# Reading an antibody interface with a Streptomyces DUF6086 protein

The surface covered by this antibody Fv lies on a DUF6086 family protein from Streptomyces. It takes in a loop bearing neighbouring tyrosine and tryptophan side chains, an acidic patch near the N-terminus, and one face of a helix.

Target sequence: MSMNFDIGDETLWNPSNGAGRLFLRQLELFEAELNLPSGIGQGKYWGDPDTLEVDPVAYAEFVRTLVARHCRTGHSVILALSEGFVATAVALARRAGIDVRVPGDTRTTTAAVFTALDTRARELDRSMAC

Starting design: VH: QVQLVQSGAEVKKPGSSVKVSCKASGGTFRRYADSWVRQAPGQGLEYLGYIIPHKGSTRYNQKFKGRVTITADKSTSTAYMELSSLRSEDTAVYYCARDVGHPRTGTSDEYWGQGTMVTVSS VL: DVVMTQSPLSLPVTLGQPASISCRSSQSLQGILGVNFLYWFQQRPGQSPRRLIYKGSNRASGVPDRFSGSGSGTDFTLKISRVEAEDVGVYYCMQGLEFPSTFGQGTKLEIK

Predicted complex (target, then binder):
């Protein structure tokens, strides 16, 4: 009925299977888009595909790269289509102790896009079961 | 060095229950899943269910229709499997197996108990 | 439940020769992140099972490199490059994607 996203002894996120599977499908998509492994591993235990392990070192690199790419895009439809996933990934990263800050920047829109993303991540964090 | 030791063989009558224990020694583990698998004489392997003790989560194969209960005592690193309303077709060797996942180093840490024969006869 | 079908069920092999065991599942074992939830176990006579291969192709700790797993989706193979006397036993594939985990019927490997 649900999934567990773990770091060691701690469950960071315990979504319904529907929410968790949707997140994982998007995660695979963005791993391919960035050509970068996320550090989230399926099937921590044999016989239980719904327990996943988060490697915080790899996940930090993935999320920071994901956020930098998100904030560089000027395309409003791309931002709209991806924001839900990126914000969820940021919320999960912060639960893992990863500091996600505004990217170093040469574009005037980066701060505004990051502010919107940060707001959404904080909202989602309040709704994400653990 | 790590060893899973199961309780001894049991002879049971139909309609009764059996509780098999599985105790780990020779190591310390906090995060793991203990699975229960059985093997009828001359037959293959059948999965009963698992427990993840640090989470308190369990799942049971629906084939057994609530006859299986799996519990654990984290302080003694012991898992238990109870099978109720025993039938002659429940005669089998019952195994516990512990999975500590796949460590970053690429090694696989899985341990099996020696098995417990449960014979159900009138 | 996912049905796992092994072939052959009986496999007599001459010492030093290769062996190959096929396992087919009734549905894909590939998870969302591309991992194949297919496992191989060995059960020597009178012993408990031992995991040989996890997640399609990864050898478990202490398993000799003469054992290899391959395949994806619904079709998987366990190979032993040179069979040794200690390899006698029954080999099982198992899927771990859909609960309950299910095993193939077993392949009994014997020395001719």
């Amino acid at each position: 009925m649900s999934m567990n996203f773990d770091i060691g002894d701690e469950t960071l996120w315990n979504p319904s299977n529907g929410a968790g599977r949707l997140f994982l499908r998007q995660l695979e998509l963005f791993e391919a888009e960035l050509n970068l492994p996320s550090g989230i591993g399926q099937g921590k235990y044999w016989g239980d595909p719904d327990t996943l392990e988060v490697d915080p070192v790899a996940y930090a690199e993935f999320v920071r790269t994901l956020v930098a790419r998100h904030c560089r895009t000027g395309h409003s439809v791309i931002l709209a289509l991806s924001e839900g996933f990126v914000a969820t990934a940021v919320a999960l990263a912060r639960r893992a102790g990863i500091d996600v800050r505004v990217p170093g920047d040469t574009r005037t829109t980066t701060a505004a896009v990051f502010t919107a993303l940060d707001t959404r991540a904080r909202e989602l964090d309040r709704s994400m079961a653990c | 060095q790590v060893q899973l030791v199961q309780s001894g063989a049991e002879v049971k009558k139909p309609g009764s229950s059996v509780k098999v224990s599985c105790k780990a020694s020779g190591g310390t583990f906090r995060r793991y899943a203990d699975s229960w698998v059985r093997q009828a004489p001359g037959q293959g392997l059948e999965y009963l269910g698992y427990i993840i003790p640090h989470k308190g989560s369990t799942r049971y194969n629906q084939k057994f229709k609530g006859r299986v209960t799996i519990t654990a005592d984290k302080s003694t690193s012991t898992a238990y499997m109870e099978l109720s309303s025993l039938r002659s077709e429940d005669t089998a060797v019952y195994y516990c197996a512990r999975d500590v996942g796949h460590p970053r180093t690429g090694t696989s840490d899985e341990y099996w108990g020696q098995g417990t024969m449960v014979t159900v006869s009138s | 439940d996912v049905v796992m079908t092994q072939s052959p069920l009986s496999l007599p092999v001459t010492l030093g020769q290769p062996a190959s065991i096929s396992c087919r599942s009734s549905q894909s074992l590939q998870g969302i992140l591309g991992v194949n939830f297919l496992y191989w176990f060995q059960q020597r006579p009178g012993q408990s099972p031992r995991r040989l291969i996890y997640k399609g192709s990864n050898r478990a700790s202490g398993v000799p490199d003469r054992f290899s797993g391959s395949g994806s989706g619904t079709d998987f193979t366990l190979k032993i490059s040179r069979v040794e006397a200690e390899d006698v036993g029954v080999y099982y594939c198992m899927q771990g994607l859909e609960f309950p985990s299910t095993f193939g019927q077993g392949t009994k490997l014997e020395i001719k």

All structures and binding changes described here are computed by a model that judges predicted interfaces, and none is measured. Numbering runs sequentially along each chain, without an antibody numbering scheme. Binder residues carry the prefix VH or VL, and unprefixed residues belong to the target. Each design is made from the best one so far, the incumbent, and compared with it.

## The heavy chain at the aromatic loop and acidic patch

If the edit VH D99Y is made, predicted binding to the target is far poorer. In the starting design, VH Asp99 of CDR-H3 rests against the target's Tyr45 and Trp46 and hydrogen bonds to the Trp46 backbone. Tyrosine replaces a compact acid with a bulky neutral ring. The model cannot place this variant reliably, so loss of that bond is only a possible cause.

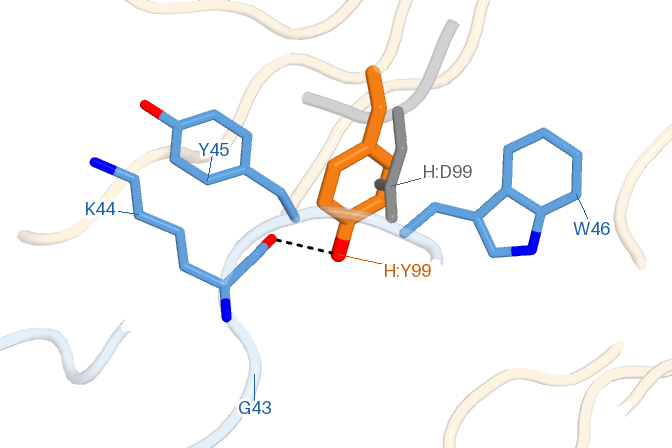
VH D99Y beside target Lys44, Tyr45 and Trp46, with the old side chain gray, the new one orange and target residues blue. Throughout, dashed lines are the polar contacts of just the one model drawn; the text counts only contacts that most of the models share.

The VH I52V plus VH D99N variant's computed affinity falls sharply. Valine shortens VH Ile52, which leans on Tyr45 from CDR-H2, while asparagine keeps the shape of VH Asp99 but removes its charge. No dependable complex emerges, and neither edit can be blamed alone.

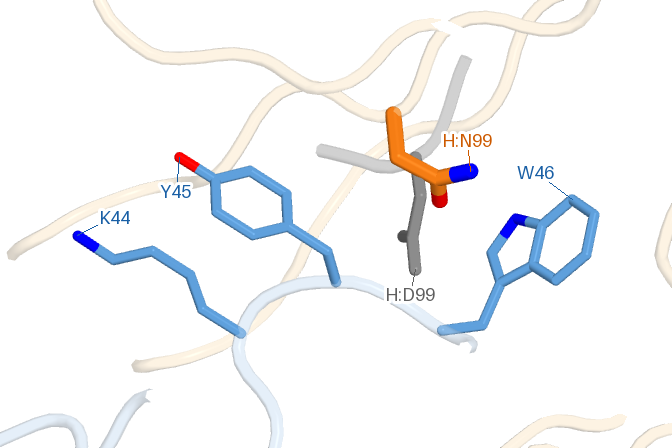
VH D99N with target Lys44, Tyr45 and Trp46.

VH D99G appears, in the model, to impair binding severely, again leaving the pose uncertain. Glycine removes the side chain that meets Tyr45 and Trp46, so excess bulk cannot be the whole explanation at this position.

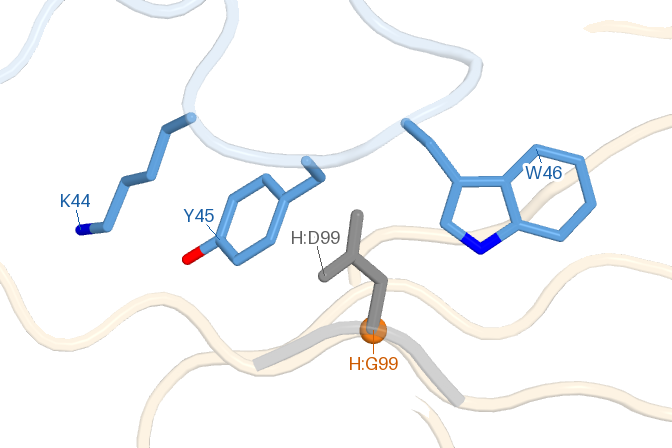
VH D99G next to target Lys44, Tyr45 and Trp46.

If VH R31Y and VH H54M are made together, binding is expected to be comparable. In CDR-H1, tyrosine keeps the arginine's contact with Gly8 and Asp9, giving up a salt bridge to Asp9 but also removing a positive charge near Lys44. In CDR-H2, methionine reaches Asp9, where histidine only grazes Tyr45. Elsewhere, VH Lys55 leaves Asn4, and VL Leu33 loses its Glu28 contact and backbone hydrogen bond to Gln42. Gains and losses may cancel, and neither edit is kept.

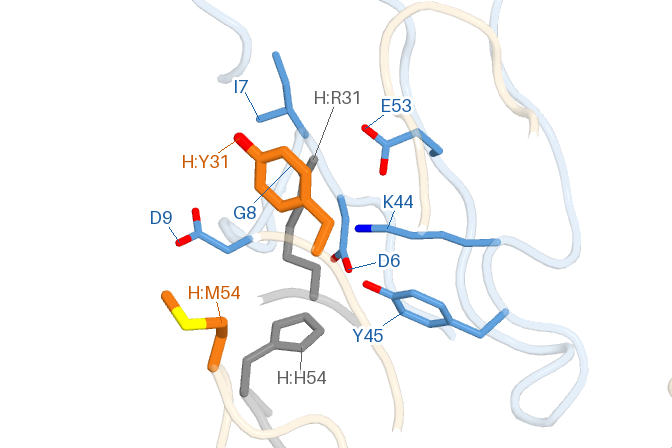
VH R31Y and VH H54M among target Gly8, Asp9, Lys44 and Tyr45.

## CDR-L1 and the helix

The VL G31N plus VL I32E variant's predicted affinity decreases. VL Ile32 lies against Arg21, Leu24 and Arg25 on the helix, and glutamate keeps those contacts while forming salt bridges to the arginines. However, VL Asn31 finds no stable partner where glycine brushes Gln42, and VL Leu33 again loses Glu28 and its backbone bond to Gln42. Matching charges does not guarantee a net gain.

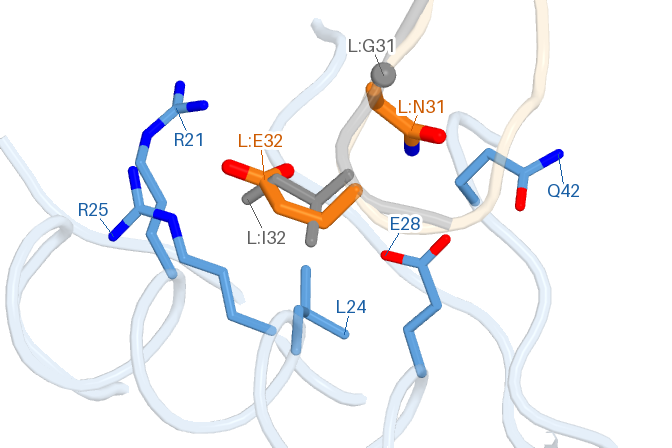
VL G31N and VL I32E with target Arg21, Leu24, Arg25 and Gln42.

VL G31L alone appears to impair modelled binding greatly, and no reliable pose results. Since the glycine hardly meets the target, its value may lie in shaping CDR-L1: glycine fits tight spaces and allows backbone angles that other residues resist.

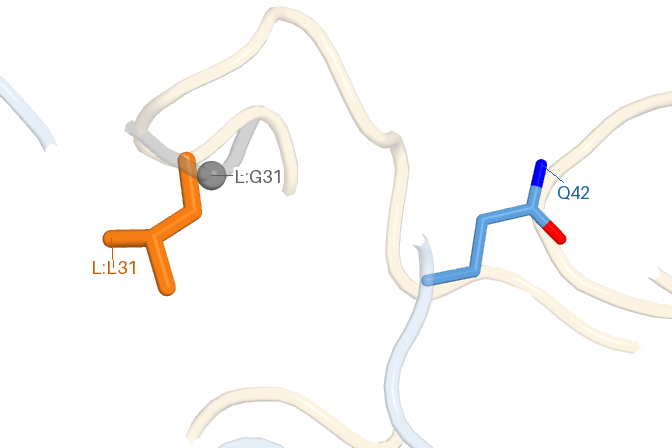
VL G31L near target Gln42.

## Around the aromatic loop

If VH D99F is made, binding is predicted to be much poorer, with no trustworthy structure to inspect. Phenylalanine might seem a natural partner for Tyr45 and Trp46, but its ring offers neither the charge nor the hydrogen bonding of aspartate, which may be what this spot needs.

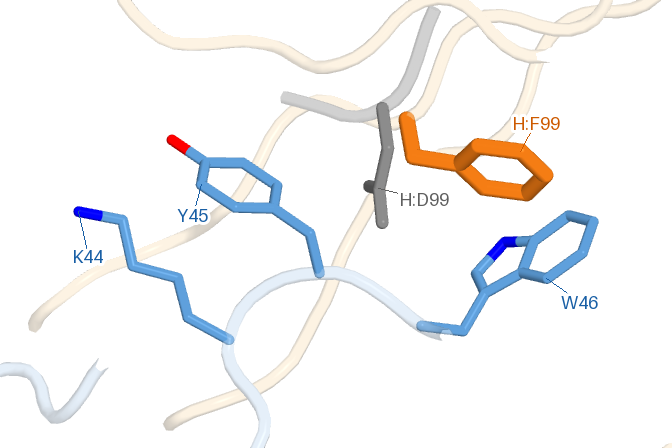
VH D99F alongside target Lys44, Tyr45 and Trp46.

The VL G96Q variant's computed affinity drops. This CDR-L3 glycine only skims Gly47 and Pro49. Glutamine reaches Trp46, but VL Phe37 loses contact with Pro49, suggesting that the added side chain disturbs how the target loop sits.

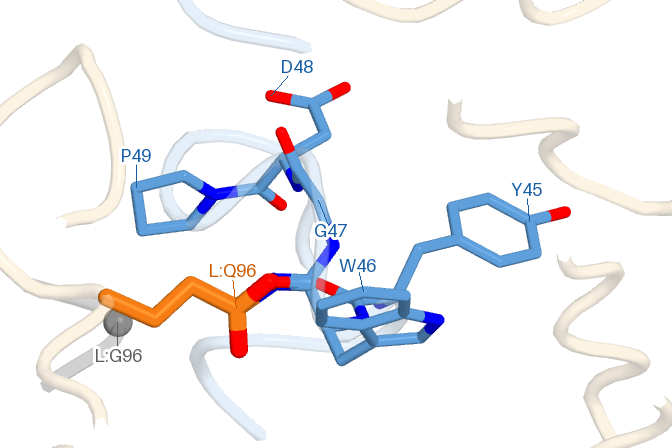
VL G96Q with the target loop from Tyr45 to Pro49.

VH R30L with VH R31H appears to have little effect on predicted binding. Both arginines form salt bridges with Asp9 in the incumbent. Leucine scarcely reaches that residue, while histidine rests on it and hydrogen bonds to the backbone of Gly8 and Asp9. The salt bridges therefore seem replaceable, and the starting design remains the incumbent.

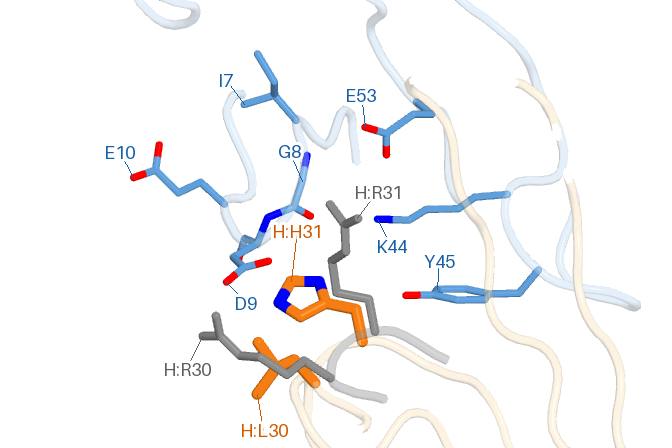
VH R30L and VH R31H near target Gly8, Asp9 and Lys44.

If VH G101Y is made, binding is expected to be better. This CDR-H3 glycine makes only glancing contact with Lys44 and Tyr45, whereas tyrosine lies against Lys44 and Glu53. The ring probably fills unused space, and its flat face suits the hydrocarbon stem of a lysine. This design becomes the incumbent.

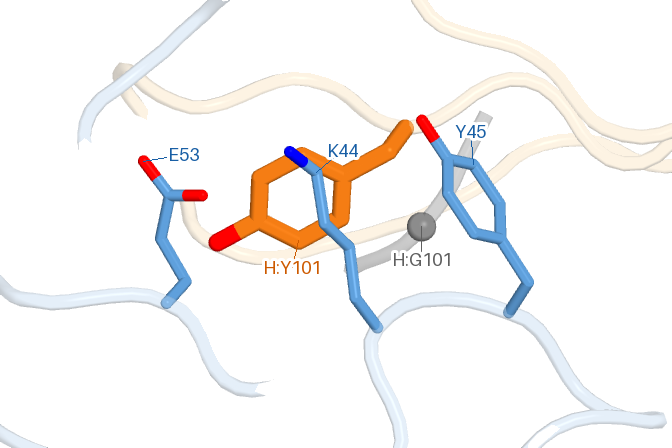
VH G101Y with target Lys44, Tyr45 and Glu53.

The VL G96F variant's modelled affinity decreases. Phenylalanine presses on Trp46 and Gly47, where glycine lightly touches Trp46 and Pro49, and VH Ala97 also gains contact with Trp46. Meanwhile, VH Glu110 loses its hydrogen bond to Trp46, and packing is lost between VH Tyr50 and Asp48 and between VL Lys55 and Gly43. As with glutamine, a local gain seems to unsettle the surrounding fit, so the glycine stays.

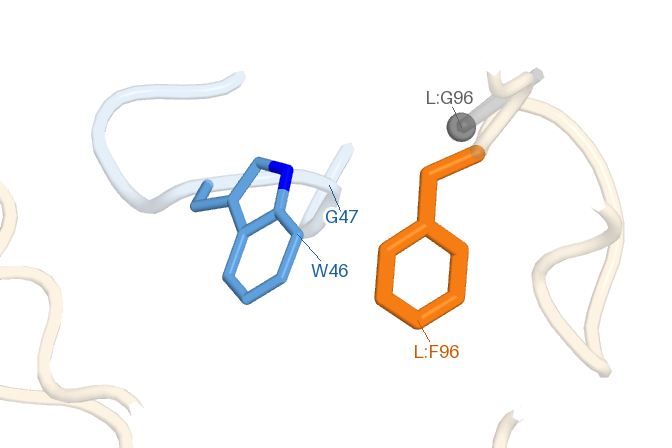
VL G96F beside target Trp46 and Gly47.

## The heavy-chain loops, from the strands to Trp46

VH K55R appears to improve predicted binding and is carried forward. The CDR-H2 lysine forms a salt bridge with Asp6. Arginine keeps it, pairs with Asp48 as well, hydrogen bonds to Thr51 and rests on Asn4, while VL Leu33 gains packing against Gln42. Arginine's broad guanidinium group can reach several polar partners at once, though these contacts need not be the source of the gain.

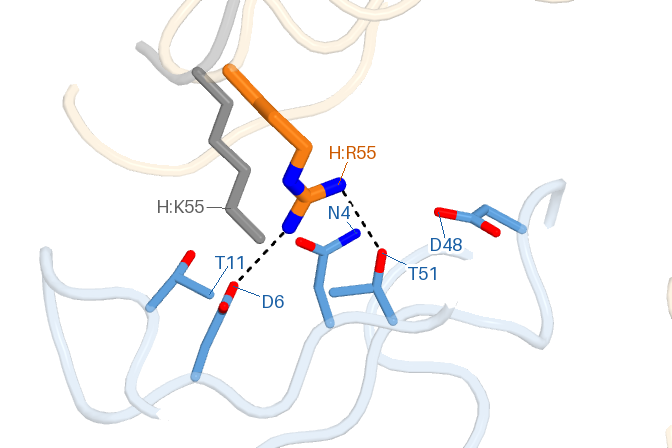
VH K55R among target Asn4, Asp6, Asp48 and Thr51.

If VH R31N and VH E110L are made together, binding is predicted to be far better, and the pair joins the incumbent. VH Arg31, which by now forms its salt bridge with Asp6, sits close to the like charge of Lys44. Asparagine gives up that bridge, stays against Gly8, hydrogen bonds to Lys44 and makes a backbone hydrogen bond with Asp9.

In CDR-H3, VH Leu110 trades glutamate's hydrogen bond to Trp46 for nonpolar packing on it. VH Ser35 now hydrogen bonds to Trp46, and VH His54 meets Asp9. Relief of charge repulsion and a more hydrophobic pocket are both plausible causes, but no design separates the edits.

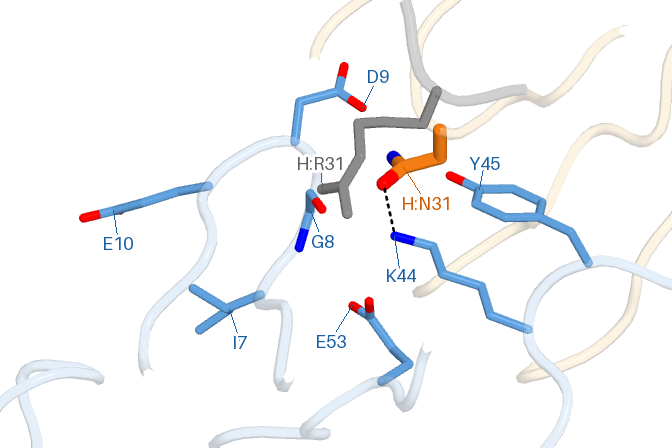
VH R31N with target Gly8, Asp9 and Lys44.

The VH D99E variant's computed affinity is maintained. Though longer, glutamate reproduces aspartate's packing against Tyr45 and Trp46 and its bond to the Trp46 backbone. This points to the carboxylate as the important feature, with the caveat that the neutral replacements are made on an earlier incumbent. Aspartate stays.

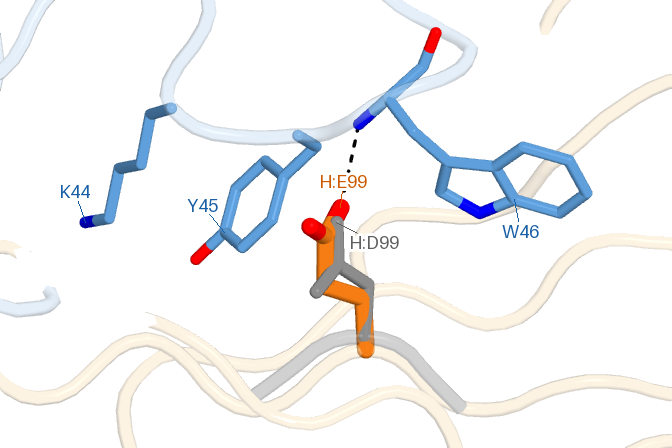
VH D99E beside target Lys44, Tyr45 and Trp46.

VH R55N appears to leave modelled binding about the same and is not adopted. Asparagine only grazes Asn4 and Thr11, giving up arginine's close contact with Asn4, salt bridge to Asp6 and hydrogen bond to Thr51. The contacts do not explain this tolerance, which cautions against calling a positive charge essential here.

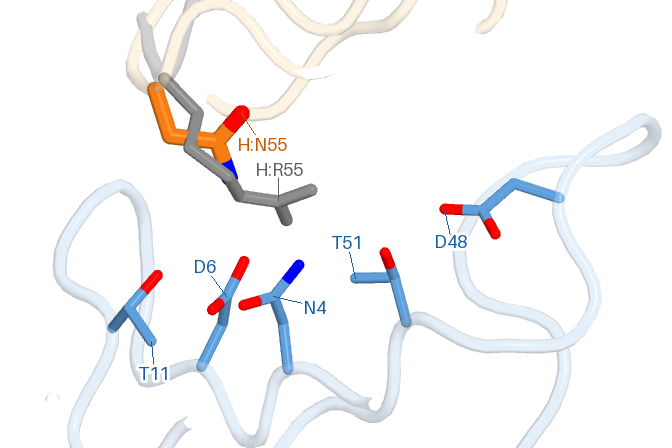
VH R55N near target Asn4, Asp6, Thr11 and Thr51.

## The helix face

If VL I32Y is made, predicted binding is comparable. Tyrosine keeps isoleucine's contacts with Arg21, Leu24 and Arg25 and its backbone bond to Gln42, and spreads onto Glu28 and Gln42. Next door, VL Leu33 leaves Leu24 and switches its backbone hydrogen bond from Gln42 to Glu28, while VH Arg59 loses contact with Met1. The larger ring seems mainly to redistribute contacts, and the incumbent stands.

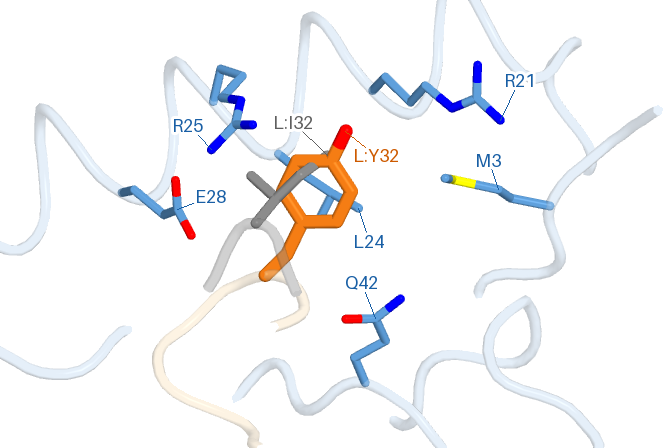
VL I32Y against target Arg21, Leu24, Arg25, Glu28 and Gln42.

## The whole interface

The best design overall carries VH R31N, VH K55R, VH G101Y and VH E110L, with VL unchanged. It is predicted to bind far better than the starting design, and its interface is modelled with confidence.

Final design: VH: QVQLVQSGAEVKKPGSSVKVSCKASGGTFRNYADSWVRQAPGQGLEYLGYIIPHRGSTRYNQKFKGRVTITADKSTSTAYMELSSLRSEDTAVYYCARDVYHPRTGTSDLYWGQGTMVTVSS VL: DVVMTQSPLSLPVTLGQPASISCRSSQSLQGILGVNFLYWFQQRPGQSPRRLIYKGSNRASGVPDRFSGSGSGTDFTLKISRVEAEDVGVYYCMQGLEFPSTFGQGTKLEIK

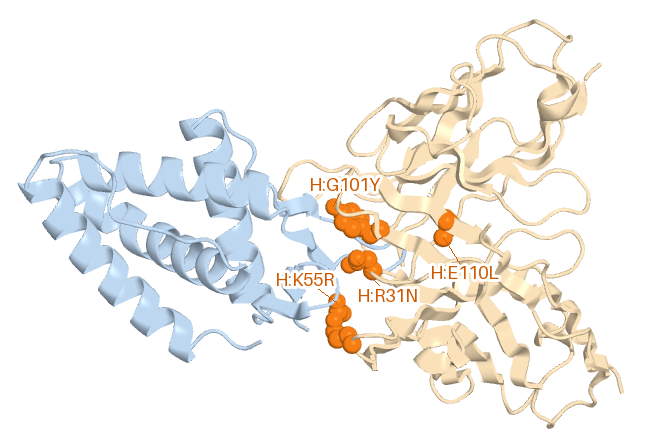
The final complex, with the target pale blue, the binder pale orange and side chains that differ from the start shown as orange spheres.

The predictions favor a largely hydrophobic pocket around the target's Trp46, built from both chains. VH Val37, VH Tyr47, VH Leu110 and VH Trp112 line it together with VL Tyr39, VL Phe41 and VL Met94. VH Ser35 supplies a hydrogen bond, and an acid at VH 99, either aspartate or glutamate, holds the Trp46 backbone.

Beside Lys44, they favor tyrosine at VH 101 and, in combination with VH Leu110, a neutral asparagine at VH 31. Facing the strands, arginine is preferred to lysine at VH 55, although asparagine does about as well as arginine. On the helix, VL Leu33 and either isoleucine or tyrosine at VL 32 provide the packing.

The edits to avoid, by these predictions, are those that remove the acid at VH 99 or add bulk at VL Gly31 or VL Gly96. A new contact is worth judging by what it costs the rest of the interface.